The target is a DUF4365 domain-containing protein from Alphaproteobacteria.

Target sequence: MITKQHTQECLSRAFIHAVAGRAGVNFNLGSAFDYGFDGQFRPVKIRNGRRNDSGFPLDFQLKATTDWEHDGGFVVYDLEAKTYNDLVGREPAEIGAVLILLCLPKDEAEWLVFQEDRLELRRCCYWERLVGAPTDNLETKRIRIPRTNLLTVESLNAILDHERSRRLGL

Starting binder: GRRRDFNFPFFGVGFSPEEQRVRALIQLYFNEVEALREGRGRGSREYRRERRILIRKLREFLKNPNLSEEFKEFIRSVLAYVSQ

The two are predicted to dock like this:
């Protein structure tokens, strides 16, 4: 049987499939040779009667954890220092990147709950567009994500709209 | 500091899908403006540019007839905060 960590990763990918699919947003997950991101959202638009990539993708790092805490209006998480540096280190002219963090309950029996009329993936994903200087930390960088940064159909569309606007200078 | 203590209203109940989307957009611009203020300072070209963009977007949203007056009060509070 696969590890608990690999199960958490599978659940985070399932969340991305669900939210992106419901939003009508395409995406690719990275391969073993992708450097500096785990996947890429690829918005779709209609051009000349055909669906095409919009030309304004957004990279994402996808993490899942049971080791998170609420601290006032924030979720606190210790992100791997290399991942943090990859996210903040992009040049303004490059494709942007966001962190997506699946926060699971400590009890693995609560992670995925089945009913005849619904499937529950417990709790939620948070998103954050990290900005700042790279860290010299050897292992992790503690980050604080606003608790209101829930990943939903609405916020995913806003994140992608913001990236397009950023690239166009609007 | 206190700059990161500006609390956005809770997400969901009472806000339409359009309002939820606009709230997420405002959060993105606000976080960029606040990060630039902390990292580059109020005098930097980067901060002044991003602040101007956010202020313009907030004013555009205030003209949107699909946003409720309750939601527009939130927008006005953000505008007041970032304008100082």
């Amino acid at each position: 049987m696969i590890t608990k960590q690999h199960t958490q990763e599978c659940l985070s990918r399932a969340f991305i499939h669900a939210v992106a699919g419901r939003a009508g947003v395409n995406f690719n997950l990275g391969s073993a040779f992708d450097y500096g991101f785990d996947g890429q959202f690829r918005p779709v638009k209609i051009r000349n009667g055909r669906r095409n990539d919009s030309g304004f993708p957004l990279d994402f790092q996808l993490k899942a954890t049971t080791d998170w805490e609420h601290d006032g209006g924030f979720v606190v998480y210790d992100l791997e220092a290399k991942t943090y540096n990859d996210l903040v280190g992009r040049e303004p002219a490059e494709i942007g990147a966001v962190l997506i963090l699946l926060c699971l309950p400590k009890d693995e029996a609560e992670w995925l709950v089945f009913q005849e009329d619904r499937l529950e993936l417990r709790r939620c994903c948070y998103w954050e567009r990290l900005v700042g200087a790279p860290t010299d930390n050897l292992e992790t960088k503690r980050i604080r994500i606003p608790r209101t940064n829930l990943l939903t159909v609405e916020s995913l569309n806003a994140i992608l709209d913001h990236e397009r606007s950023r690239r166009l200078g609007l | 500091g206190r700059r990161r203590d500006f609390n956005f209203p809770f997400f969901g109940v009472g806000f339409s899908p359009e309002e939820q989307r606009v709230r997420a957009l405002i959060q993105l611009y606000f976080n960029e403006v606040e990060a630039l203020r902390e990292g580059r300072g109020r005098g930097s070209r980067e901060y002044r540019r991003e602040r101007r963009i956010l202020i313009r977007k907030l004013r555009e949203f205030l003209k949107n007839p699909n946003l409720s007056e309750e939601f527009k009060e939130f927008i006005r509070s953000v505008l007041a905060y970032v304008s100082q």

All structures and binding effects here are computed, not measured.

Step 1 changes the binder's F to H at position 11, L to V at 25 and N to D at 31. F11 has no steady contact, L25 rests on target A158 and H162, and N31 hydrogen-bonds to target E128. With these mutations, predicted affinity falls. No reliable pose emerges, but an aspartate facing E128 could plausibly be repelled.

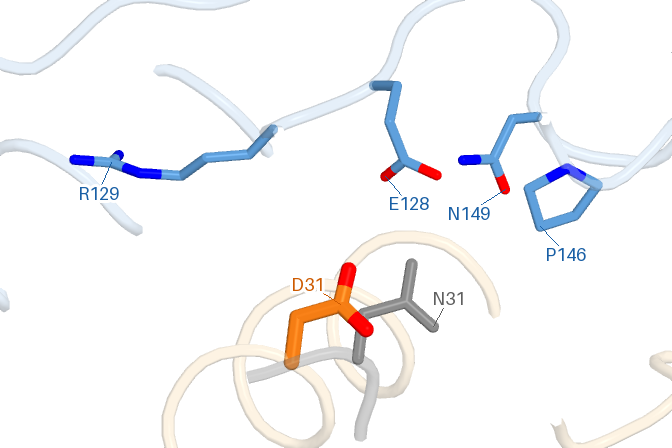
N to D at binder position 31 near target E128 and N149, with the old side chain gray, the new one orange and target residues blue. Only one of the repeated predictions is pictured each time, with dashes for its possible hydrogen bonds; the description keeps to bonds found in a majority of the models.

Step 2 tries F to I at loop position 11, which lies free, and L to Y at 28, where the first helix meets target W127, R129, I159 and H162. The model says this weakens the interface. The pose is uncertain, though tyrosine may be too bulky for that patch.

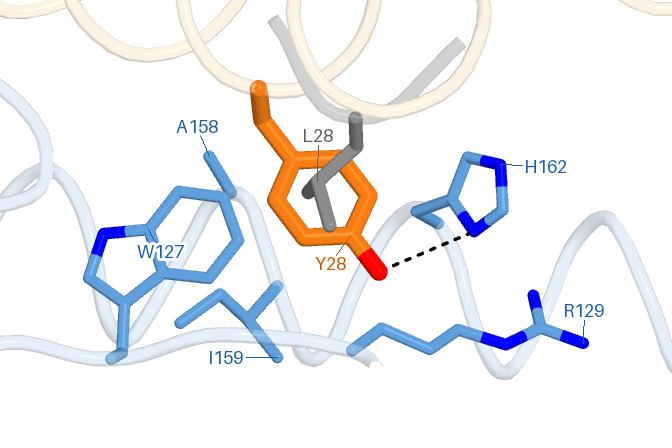
L to Y at binder position 28, with target W127, R129, I159 and H162.

Step 3 makes N to P at position 7 and F to M at 11, both loop residues without lasting target contacts. According to the prediction, this variant binds better, so it becomes the parent sequence. M11 grazes target T148, P7 stays clear, and binder Q20 leaves target E154. These contacts explain little, although proline might stiffen the loop.

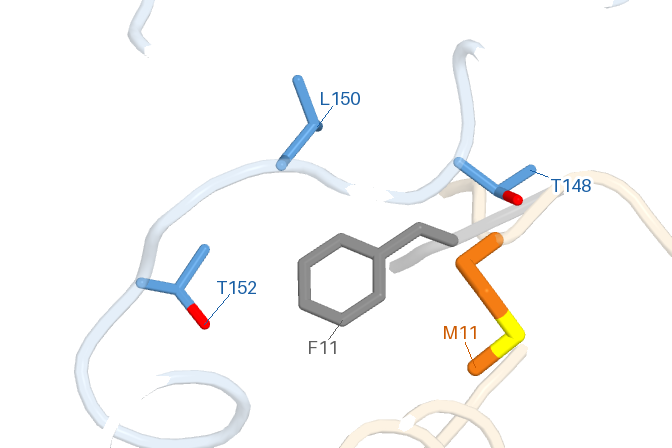
F to M at binder position 11, with target T148, L150 and T152.

Step 4 combines R to D at position 23, A to Y at 24 and I to V at 53. R23 hydrogen-bonds to target T148, A24 sits against S155, and I53, on the second helix, touches L170. Assuming the binder acquires these mutations, the complex should be far less stable. There is no trustworthy pose; losing the arginine's bond or crowding S155 with a ring could each hurt.

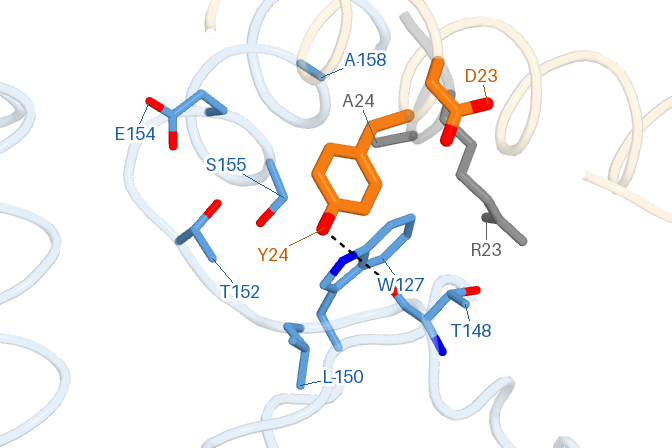
A to Y at binder position 24 and R to D at 23, with target T148, E154 and S155.

Step 5 brings R to E at position 3, D to N at 5 and A to D at 35. R3 has no steady partner, D5 lies on target F74, and A35 on V131. With these in place, the target is predicted to be engaged worse. E3 forms a salt bridge with target K141 and binder E32 gains a hydrogen bond to H162, but N5 leaves F74. D35 also puts a charge against hydrophobic V131, which may offset the gains.

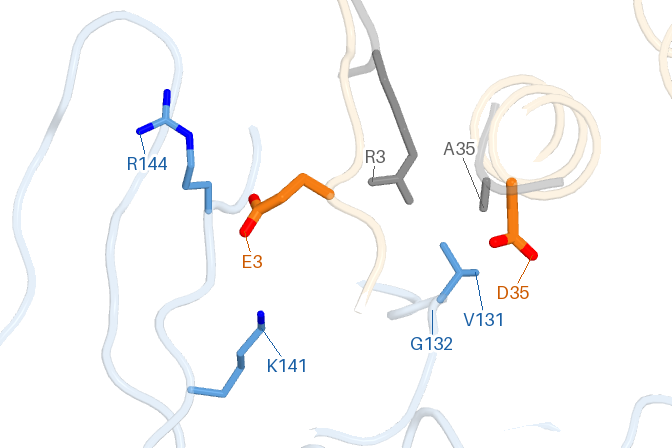
A to D at binder position 35 and R to E at 3, with target V131 and K141.

Step 6 is M to Y at position 11, which brushes target T148, plus A to S at 24, which lies against S155. With this pair, computed affinity drops. Both new side chains keep the same partners, so the contacts offer no explanation.

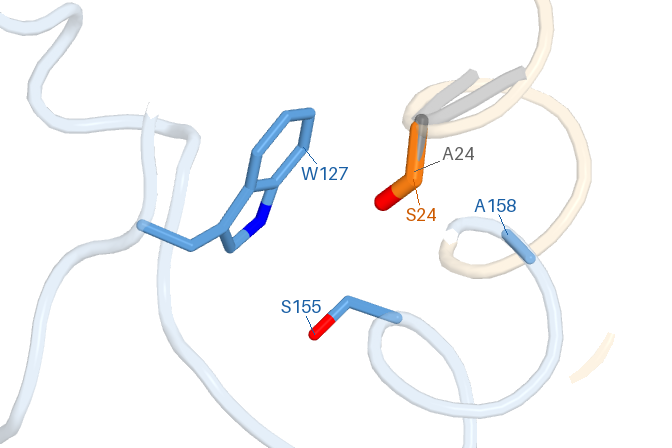
A to S at binder position 24, with target W127, S155 and A158.

Step 7 repeats M to Y at position 11 and A to S at 24, and adds L to V at 28. The parent's residues touch target T148, S155 and the W127/R129/I159/H162 patch, respectively. The model says this greatly strengthens the interface, and all three mutations are carried forward.

The binder shifts. V28 trades target R129 for A158, Y11 settles on L150 and T152, and S24 moves to E154. Binder R3 reaches target F74 and pairs with E128, and Q27 bonds to the backbone of T148, while P17, R21 and R23 give up contacts. Only V28 separates this from step 6, so it makes the difference in this background, probably because a shorter side chain lets the helix reseat.

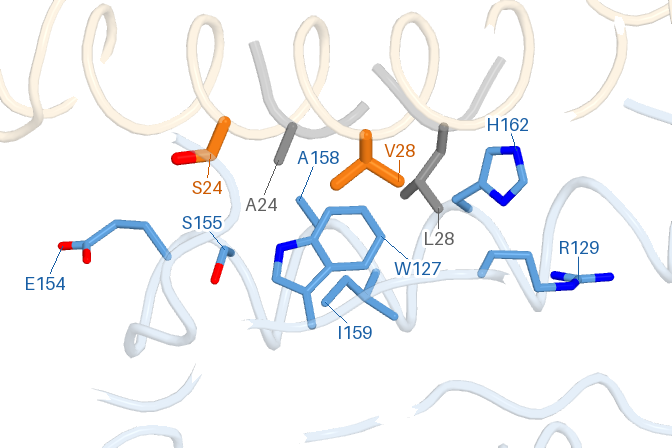
L to V at binder position 28 and A to S at 24, with target W127, E154, A158 and I159.

Step 8 takes Y to R at position 11, which lies on target L150 and T152, and V to L at 28, which sits among W127, A158, I159 and H162. According to the prediction, the variant binds far worse than the parent sequence. R11 only skims target T148, L28 returns to R129, and binder R3 loses F74. P17 and R21 recover their early contacts, suggesting that leucine pushes the helix back, though R11 may contribute.

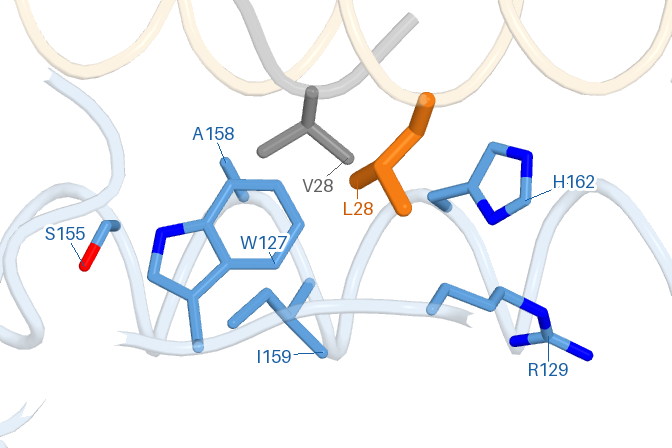
V to L at binder position 28, with target W127, R129, A158 and I159.

Step 9 introduces G to V at position 12, S to E at 24 and Q to K at 27. G12 has no stable contact, S24 touches target E154, and Q27 hydrogen-bonds to T148 and N149. If the binder takes these on, the complex is expected to be much less stable. No dependable pose results. E24 may repel E154, and lysine cannot accept hydrogen bonds as glutamine does.

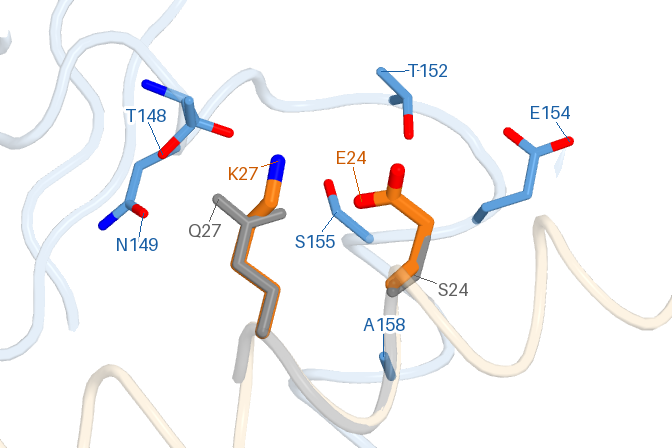
Q to K at binder position 27 and S to E at 24, laid onto the parent's pose, with target T148, N149 and E154.

Step 10 tests D to E at position 5, G to N at 39 and E to L at 46. The old residues only graze the target, at G73/F74, V131/G132 and P92, respectively. With these in place, modelled engagement is about as good as the parent's, and the parent stays. E5 bonds to the backbone of target G73, N39 and L46 sit more snugly, and binder E32 pairs with R129. However, binder R40 leaves V131 and R49 loses its bond to G169, so gains and losses may cancel.

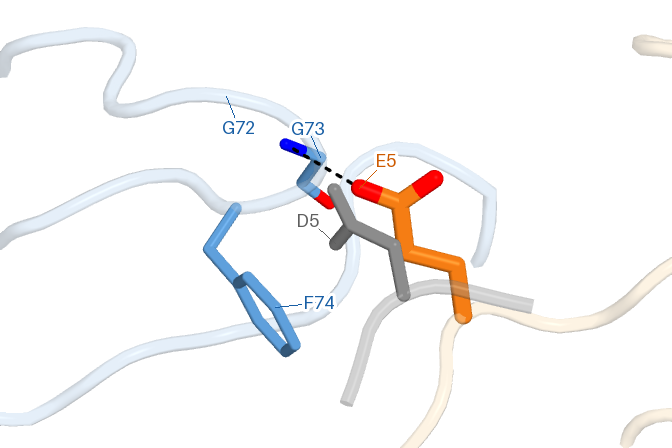
D to E at binder position 5, with target G72, G73 and F74.

Step 11 involves L to V at position 25, R to I at 40 and R to S at 49. L25 lies against target A158 and D161, R40 against V131, and R49 bonds to the G169 backbone. With these mutations, predicted affinity falls sharply. The pose is unresolved, but all three side chains are shorter and may no longer reach.

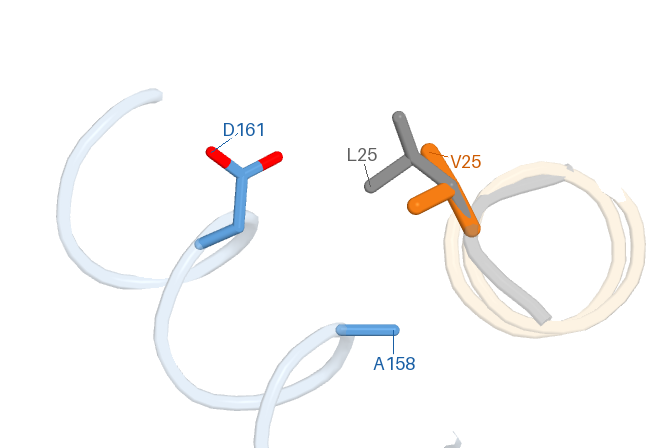
L to V at binder position 25, with target A158 and D161.

Step 12 swaps Y to Q at position 29, E to R at 32 and R to E at 40. Y29 and E32 both lean on target H162, and R40 on V131. The model says this weakens the interface substantially. Q29 hydrogen-bonds to H162 and E40 keeps V131, but R32 lands beside target R129, where repulsion is a likely cost. Binder Q27, R49 and R56 also lose hydrogen bonds.

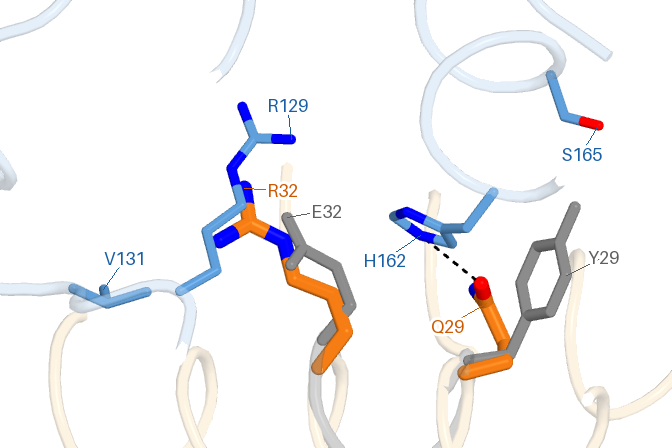
E to R at binder position 32 and Y to Q at 29, with target R129 and H162.

Step 13 pairs R to F at position 3 with R to H at 49. R3 covers target F74 and P146 and forms a salt bridge with E128, while R49 bonds to the G169 backbone. According to the prediction, the variant binds worse than the parent sequence. F3 keeps the packing without the salt bridge, and H49 loses touch with the target, so arginine's charge and reach may both matter.

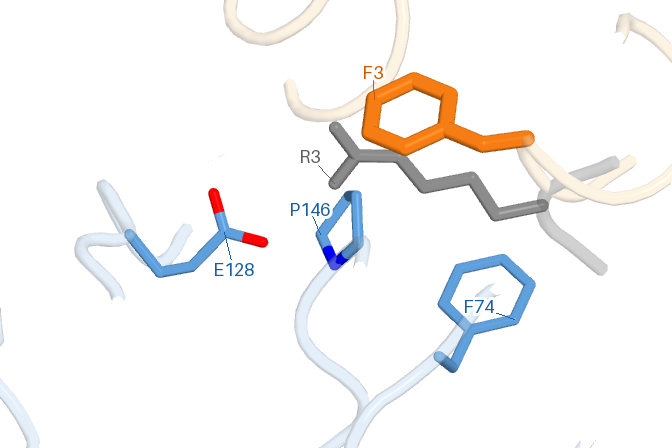
R to F at binder position 3, with target F74, E128 and P146.

Step 14 makes D to E at position 5, F to E at 10 and L to Y at 36. D5 brushes target G73 and F74, F10 has no steady partner, and L36 rests on V131. Assuming the binder acquires these, the complex should be more stable, and this becomes the parent sequence. E5 again bonds to the G73 backbone, E10 stays free, and Y36 spans target V131 and R129. Binder Y29 gains a bond to D161, while Q27 loses its bonds to T148. The broader ring at 36 may help, but no mutation is isolated.

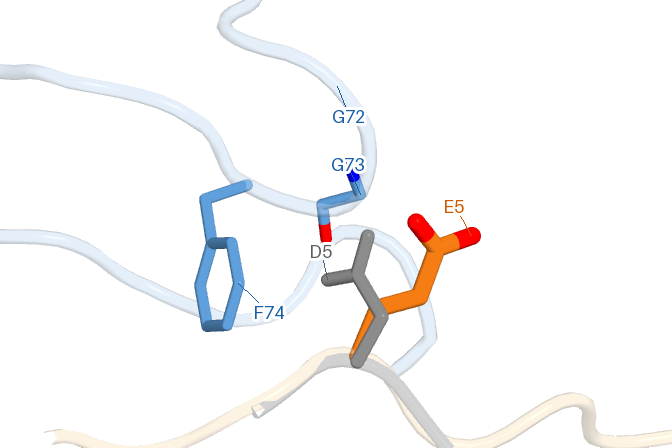
D to E at binder position 5, with target G72, G73 and F74.

Step 15 is Q to L at position 27 and F to Y at 61. Q27 sits on target T148 and N149, hydrogen-bonding to the latter, while F61 has no steady contact. With both in place, the target is predicted to be engaged worse than by the parent. Y61 stays clear and L27 keeps the packing, but the N149 bond goes, as does binder Y29's bond to D161. This polar spot probably prefers an amide.

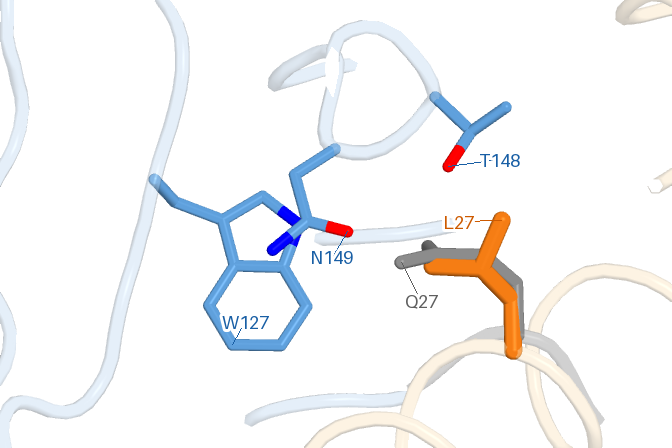
Q to L at binder position 27, with target T148 and N149.

The best design comes from step 14 and is predicted to bind far better than the start, with a confidently modelled interface. It carries E5, P7, E10, Y11, S24, V28 and Y36: GRRREFPFPEYGVGFSPEEQRVRSLIQVYFNEVEAYREGRGRGSREYRRERRILIRKLREFLKNPNLSEEFKEFIRSVLAYVSQ

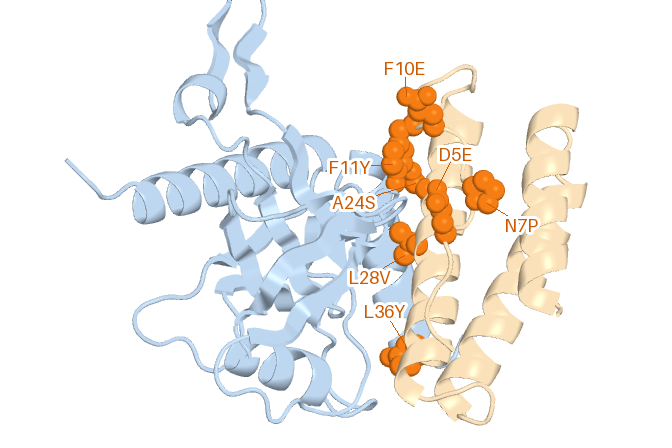
The final complex, with the target pale blue, the binder pale orange and side chains that differ from the start as orange spheres.

The predictions favor a binder whose first helix carries the interface. The clearest preference is compact, hydrophobic V28 against target W127, A158 and I159, alongside Y11 and S24, although Y11 has no steady contact in the final model. Around it, they favor L25 on target A158, amides at 27 and 31 for N149 and E128, Y29 by D161 and H162, acidic E32 opposite R129, and Y36 and R40 over V131. In the binder's loop, R3 supplies a positive charge for target E128 and E5 reaches the G73 backbone, while I53 and R56 on the second helix meet L170.

They argue against larger residues at binder position 28, bulk or negative charge at 24, an acid at 31 or 35, positive charge at 32, and shortening L25 or R49. Most of these mutations come bundled with others, so treat the individual warnings as inferences.